Q: The target is a Bacillus phage portal protein: MTVIKVNLEETVQEFEIGGKVYRLAYDDESLGRYLRRMRAFYRSSVDATNKKFDEMTEAEQDEMTAKALKEAEEIMDTFFGEGSFHPIYEACGKSMQNLYNVIEAVGEFLEDKASKVKAEKRASYVNRK

The starting minibinder is: RRRFFRLLRRSAKSMRSLVLAFRVLLLTVLLYLIYAFDDDDDDDDEDEEEEILKVIIFFIEND

Predicted structure:
Amino acid sequence: MTVIKVNLEETVQEFEIGGKVYRLAYDDESLGRYLRRMRAFYRSSVDATNKKFDEMTEAEQDEMTAKALKEAEEIMDTFFGEGSFHPIYEACGKSMQNLYNVIEAVGEFLEDKASKVKAEKRASYVNRK
Amino acid sequence: RRRFFRLLRRSAKSMRSLVLAFRVLLLTVLLYLIYAFDDDDDDDDEDEEEEILKVIIFFIEND
């Protein structure tokens, strides 16, 4: 029997945040979970856009900030696993700016993967006549 | 498209309200997932991307 070896890349990316390693799976099932979570976030964002930020009181702005942190918790726990948000936020010094940078790094990784998938699809799809 | 996504990230980073910048960043991550995960570039996905972009632009303009 002839065995053909197929090289397989892992579908997990590790991120070191505050001295701890967190794993982001990007297999099809995991990506589907992330997509559904982010669509739920989008729908909530559409529902919440009826009031301009500069028309908000300070109490309303504080509430919007608390909501943003809650949404970040749900998203981070979906991406990195339940219970991931609080250690990461603590490692960020409870700074939304540092948390933004963490999420930006995750987004850059996903954007890079998206671009490679599309480039590979175009290369295989090239039709010169 | 990579340049467009980079522009969205840089626009979010320069926003005065960190809360609004955060929402724009998350919506940009959603666009990455739609682009990568759904190989079907048909009508439904393009319409969804356009609607998400309108919301992103709304947040940027209301900063």

How does it sit on the target?

A: Every structure and binding effect here is computed rather than measured. The binder's second helix lays F22, L26, L30 and L33 along a hydrophobic surface that includes target L35, M38, F41 and I103. Helix 1 offers positive charges to target E104 and E111, while helix 3 rests against target Y42 and T49.

Q: Which way does binding move for the K13→R/R23→Y variant?

A: Upward: predicted binding improves. Binder R23 paired with target E71 and hydrogen-bonded to S45, but sat near the positive K67. Tyrosine lies against target F41 and S45, plausibly relieving that repulsion. R13 gives up the lysine's salt bridge to target E104. Neither substitution is tested alone, and both enter the parent sequence.

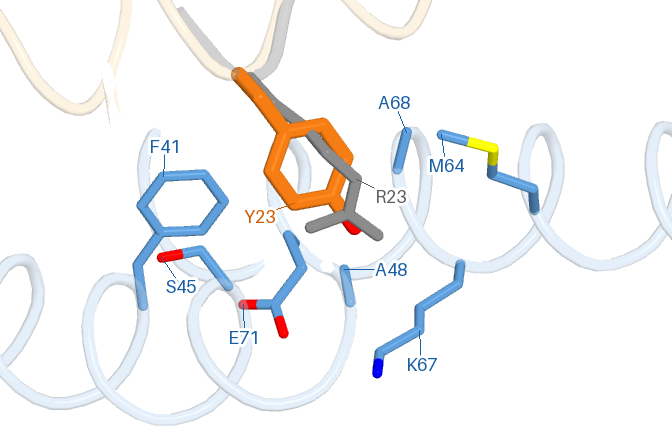
R23→Y near target F41, S45, K67 and E71, with the old side chain gray, the new orange and target residues blue. These views use one predicted model apiece and draw its polar contacts as dashes; only those that persist from model to model count as bonds in the text.

Q: Does L27→I sacrifice binding strength?

A: Yes, heavily, in the prediction. Leucine fitted against target F41 and Y42, and the variant cannot be placed reliably. Isoleucine branches closer to the backbone, which may suit this helical site poorly.

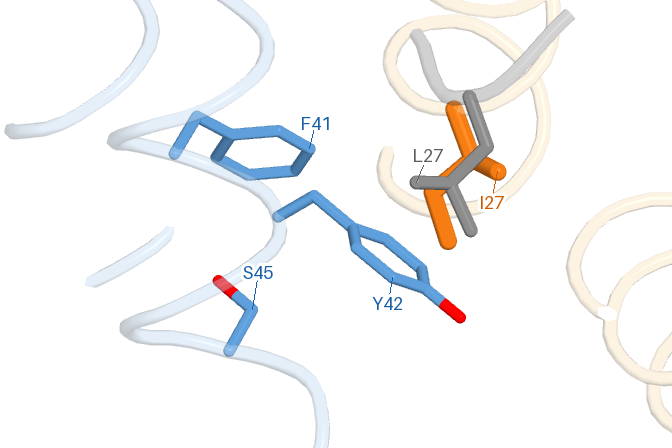
L27→I beside target F41, Y42 and S45.

Q: Does the Y32→K variant hold on more tightly?

A: Seemingly not; its modelled grip loosens. Tyrosine leaned on target E111. Lysine keeps that contact, adds a salt bridge and reaches target G107, but contacts with target M96 and L99 lapse elsewhere. A new charge pair apparently need not pay off overall.

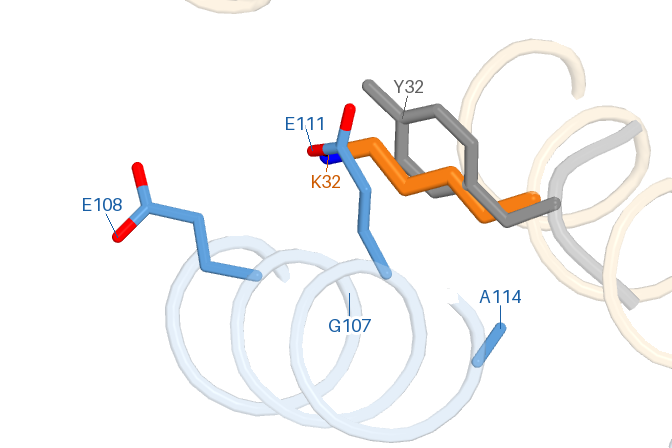
Y32→K beside target G107 and E111.

Q: In which direction does L30→F shift binding?

A: No real shift is predicted. Phenylalanine keeps leucine's contacts with target M38 and Y42 and adds L35 and R39. There seems to be room for a ring but little reward, so leucine stays.

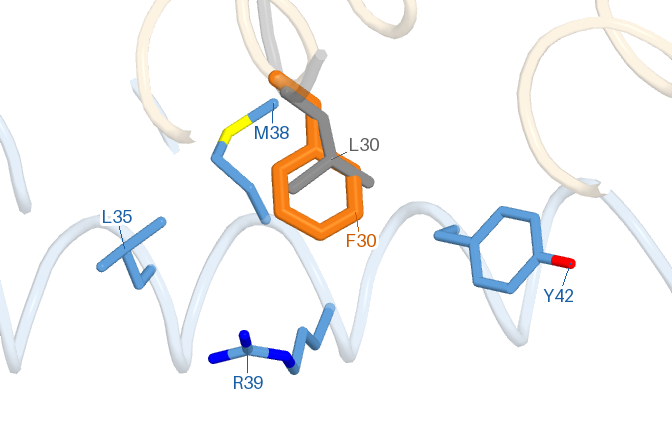
L30→F among target L35, M38, R39 and Y42.

Q: Does R16→Y/L25→M/Y32→R/L33→Y cost strength?

A: Yes, predicted strength falls sharply, with no dependable bound arrangement. In the parent sequence, R16 pairs with target D54, L25 meets target Y100 and I103, Y32 meets target E111, and L33 nestles among target Y34, L35 and L110. Tyrosine might crowd that last site, but any of the substitutions could be responsible.

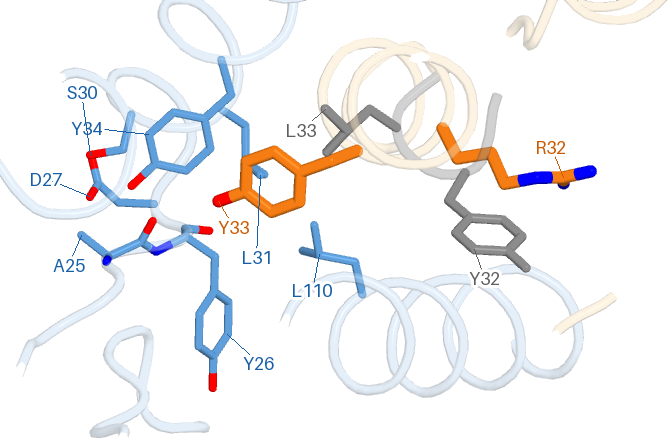
L33→Y and Y32→R, overlaid on the parent pose, near target L31, Y34 and L110.

Q: Does V29→M/I52→F tighten the hold?

A: Seemingly not; the predicted hold is far weaker, and the binder's placement becomes uncertain. V29 touched target F79, and I52 touched target Y42. Both replacements are larger, so either may overfill its space.

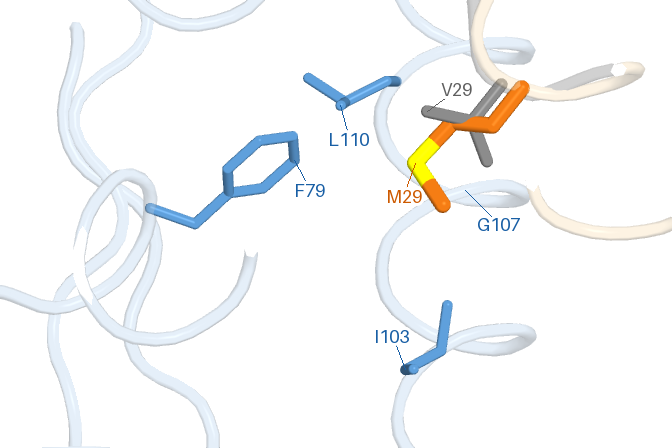
V29→M near target F79, I103 and L110.

Q: Where does R2→E/E51→D take binding?

A: Computed binding stays about level. Binder position 2 trades salt bridges with target E111 and D112 for contact with S115, while position 51 only grazes target Y42 either way. A new bridge from binder R9 to target E108 may compensate. Neither substitution is kept.

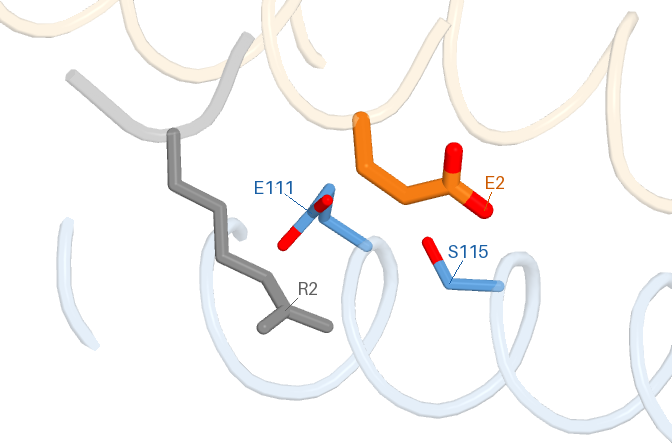
R2→E near target E111 and S115, with the old binder laid onto the new pose.

Q: Is strength sacrificed with L26→E?

A: No, predicted strength is preserved. Glutamate retains leucine's contacts with target F41, I75 and I103, losing M38. A charge in such oily surroundings is usually costly, and the contacts do not explain this tolerance. The parent sequence keeps leucine.

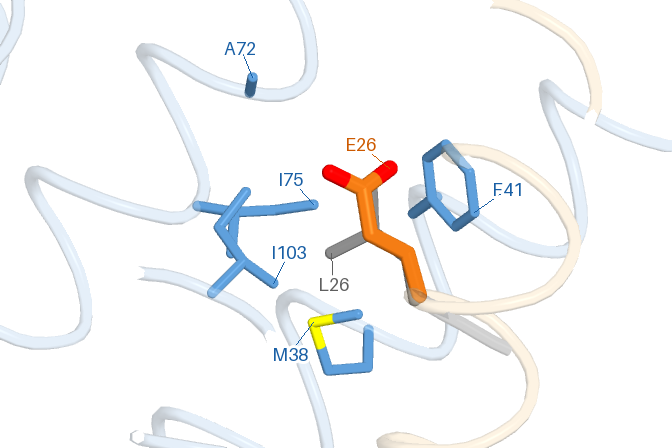
L26→E among target M38, F41, I75 and I103.

Q: Does F22→W/Y23→M grip more firmly?

A: Seemingly not; the modelled grip loosens greatly. Tryptophan keeps phenylalanine's neighbours, adds target A72 and hydrogen-bonds to the backbone of target M96. Methionine retains target F41 but exchanges S45 for M64. Excess bulk at 22 or loss of the ring at 23 could outweigh the added contacts.

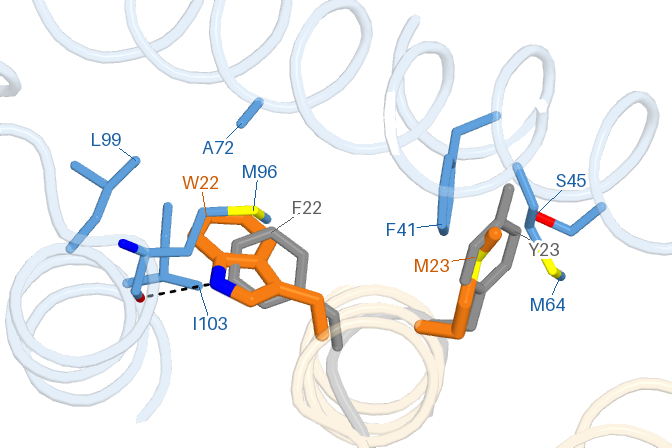
F22→W and Y23→M near target F41, S45, M64 and M96.

Q: Which way does S17→N move binding?

A: Upward, according to the prediction. This loop serine had no consistent partner, whereas asparagine reaches target F53. Binder R9 also gains a bridge to target E108, and R13 meets target Y100, although binder D38 loses its bridge to target R39. The longer side chain may help seat the loop, and N17 joins the parent sequence.

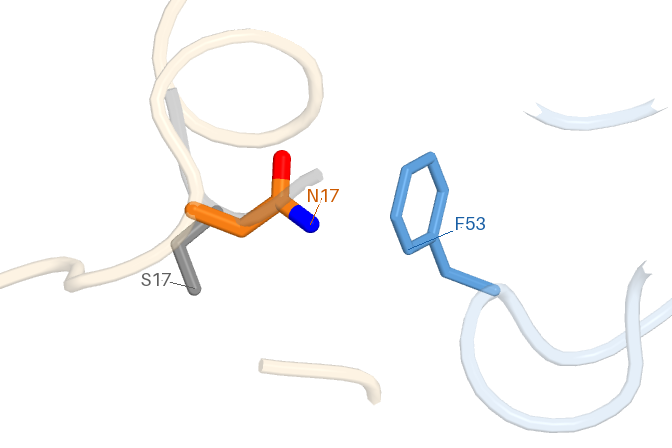
S17→N beside target F53.

Q: Does F22→L give up strength?

A: Yes, predicted strength drops. Leucine keeps target M96 and Y100 and gains A68, but loses L99 and I103. In this background it probably fills the hydrophobic site less fully than the ring does.

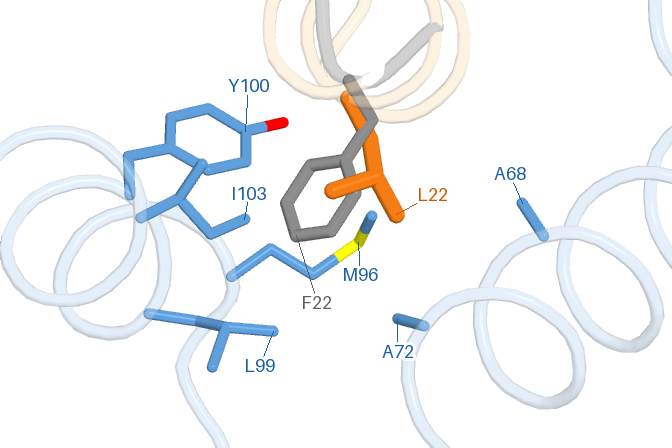
F22→L among target A68, M96, L99, Y100 and I103.

Q: Is the hold tighter with L30→D/Y35→L/D40→N/F58→Y?

A: Seemingly not; it is predicted to be much looser, with no trustworthy fit. L30 covered target M38 and Y42, Y35 and D40 both engaged target K118, and F58 met target T49. Burying aspartate or disturbing the K118 contacts could hurt, though these effects cannot be separated.

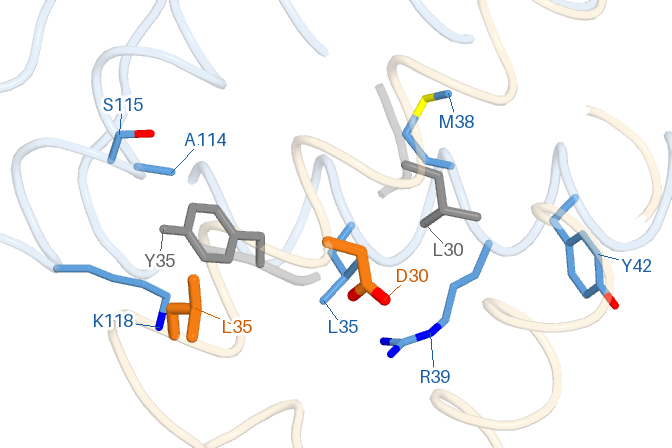
Y35→L and L30→D, overlaid on the parent pose, near target M38, Y42, A114 and K118.

Q: What direction does binding take with E48→W/V55→A?

A: Downward: computed binding deteriorates. In helix 3, tryptophan replaces a salt bridge to target R39 with packing against R39 and Y42. Alanine only brushes target Y42, where valine sat snugly. Either loss could account for the decline.

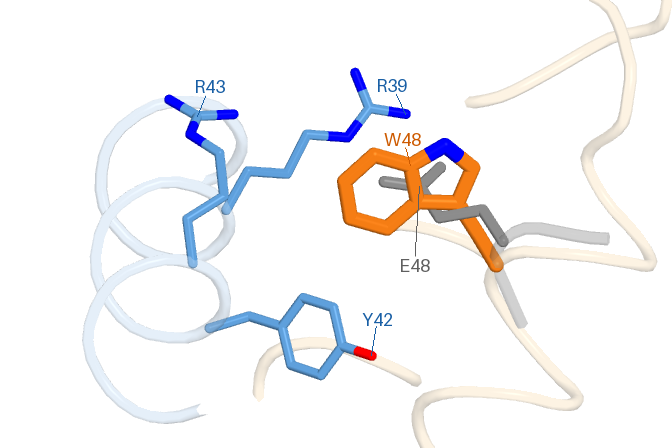
E48→W beside target R39, Y42 and R43.

Q: Does L33→I sacrifice any strength?

A: No, modelled strength is roughly preserved. Isoleucine still meets target Y34 and L35 and swaps M38 for L110, apparently an even hydrophobic trade. The parent sequence is unchanged.

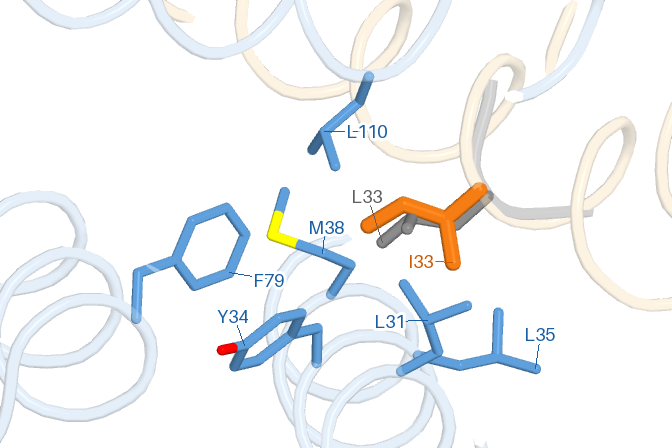
L33→I among target Y34, L35, M38 and L110.

Q: Does L30→Y/L33→K/A36→V/F58→Q hold the target more tightly?

A: Seemingly not; the expected grip is far weaker, and no convincing complex emerges. The original side chains met target M38 and Y42, Y34 and L35, A114, and T49, respectively. Making several of these contacts more polar is a plausible cause, with no single culprit established.

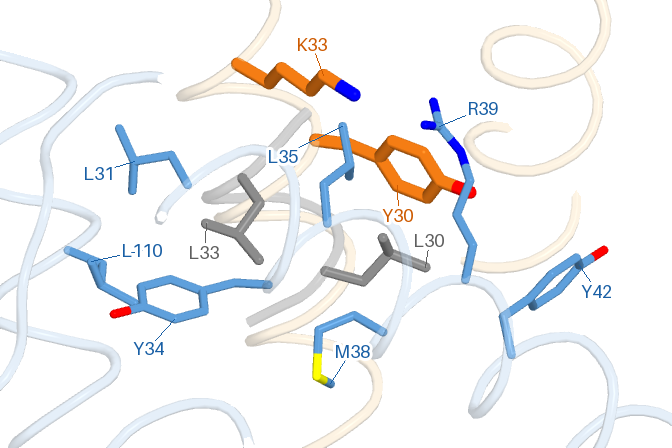
L30→Y and L33→K, overlaid on the parent pose, near target Y34, L35, M38 and Y42.

Q: How does binding shift with N17→T/L30→I/L33→G/E48→M?

A: Steeply downward in the prediction, leaving the binding geometry unresolved. N17 touched target F53, E48 paired with target R39, and both leucines met target M38. Glycine removes a packing side chain and tends to destabilize helices, which may contribute.

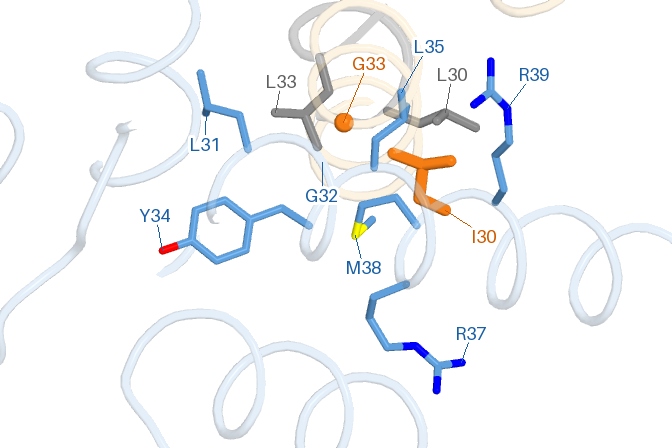
L30→I and L33→G, overlaid on the parent pose, near target Y34, L35 and M38.

Q: Does F22→L/Y32→E/L33→I/A36→L cost binding strength?

A: No, predicted strength improves. Alanine at 36 touched only target A114, whereas leucine also reaches L31 and K113. I33 exchanges target M38 for F79 and L110, E32 keeps tyrosine's contacts with target G107 and E111, and L22 again trades target L99 and I103 for A68. Alone, F22→L was unfavorable and L33→I neutral, suggesting that the gain comes from position 32, position 36 or the combination. All four enter the parent sequence.

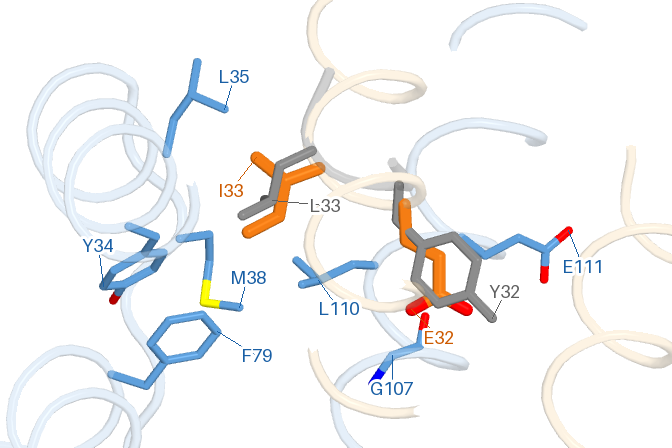
L33→I and Y32→E near target Y34, F79, L110 and E111.

Q: Does R16→K/F58→K strengthen the grip?

A: Seemingly not; the computed grip stays similar. Loop position 16 has no lasting partner with either residue. K58 keeps target T49 but loses F53, perhaps offset by binder N17 regaining that contact. The substitutions are not carried forward.

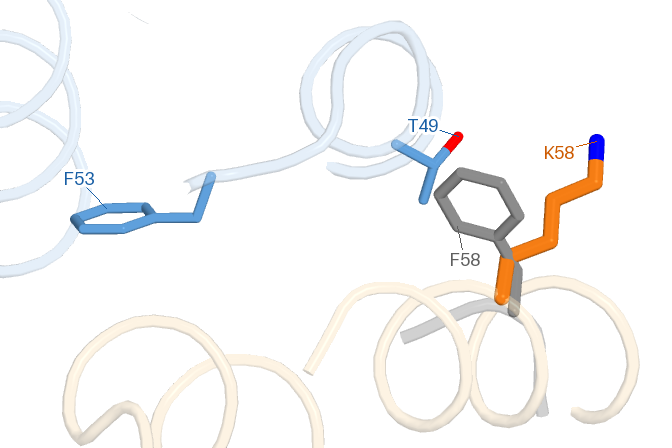
F58→K beside target T49 and F53.

Q: Which way does binding go with F5→L?

A: Downward: predicted binding weakens. The helix 1 ring rested on target E111, and leucine makes no stable contact. Binder R6 gains a bridge to target E111, but binder E32 now sits close to that same negative charge, and R9 loses its bridge to target E108. The ring may help position this helix.

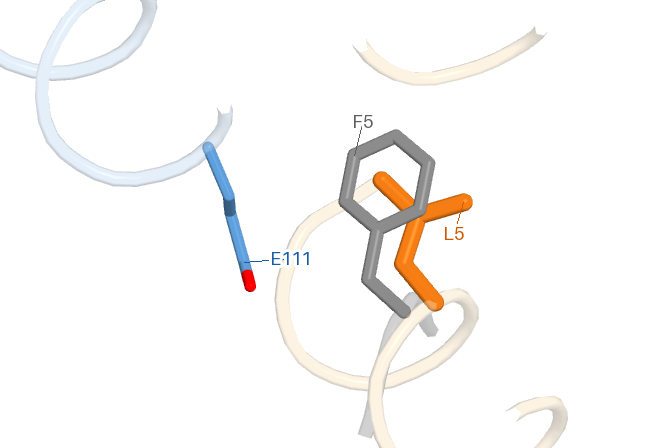
F5→L beside target E111.

Q: Which design comes out best overall?

A: The one carrying K13→R/S17→N/F22→L/R23→Y/Y32→E/L33→I/A36→L: RRRFFRLLRRSARSMRNLVLALYVLLLTVLLEIIYLFDDDDDDDDEDEEEEILKVIIFFIEND

It is predicted to bind far better than the starting design, with a confidently modelled interface.

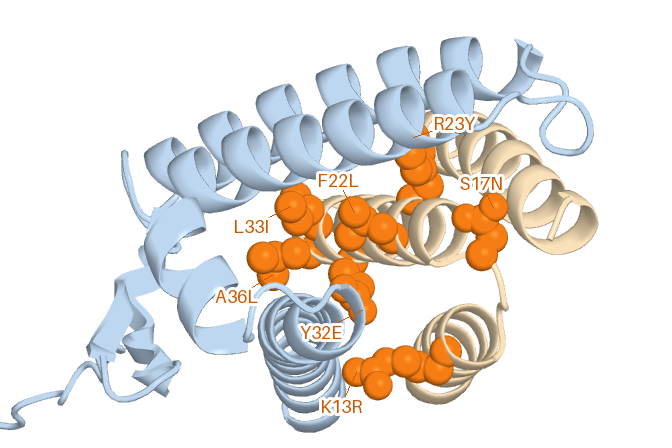
The final complex, with the target pale blue, the binder pale orange and side chains that differ from the start as orange spheres.

Q: What does this target want from a binder?

A: The predictions favor a closely fitted, largely hydrophobic second helix. That means leucine at 27 against target F41 and Y42, leucine or phenylalanine at 30, and leucine or isoleucine at 33. Tyrosine at 23 and leucine at 36 belong to favorable combinations. Position 22 prefers phenylalanine to leucine unless accompanied by the changes at 32, 33 and 36, while 26 tolerates glutamate.

Around that core, they favor phenylalanine at 5 against target E111, asparagine at 17 near target F53, and retaining binder E48, I52 and V55 against target R39 and Y42. They disfavor isoleucine at 27, lysine at 32, and combinations that enlarge 22 or 29 or put charge or glycine into 30 or 33. Extra contacts alone do not assure better predicted binding.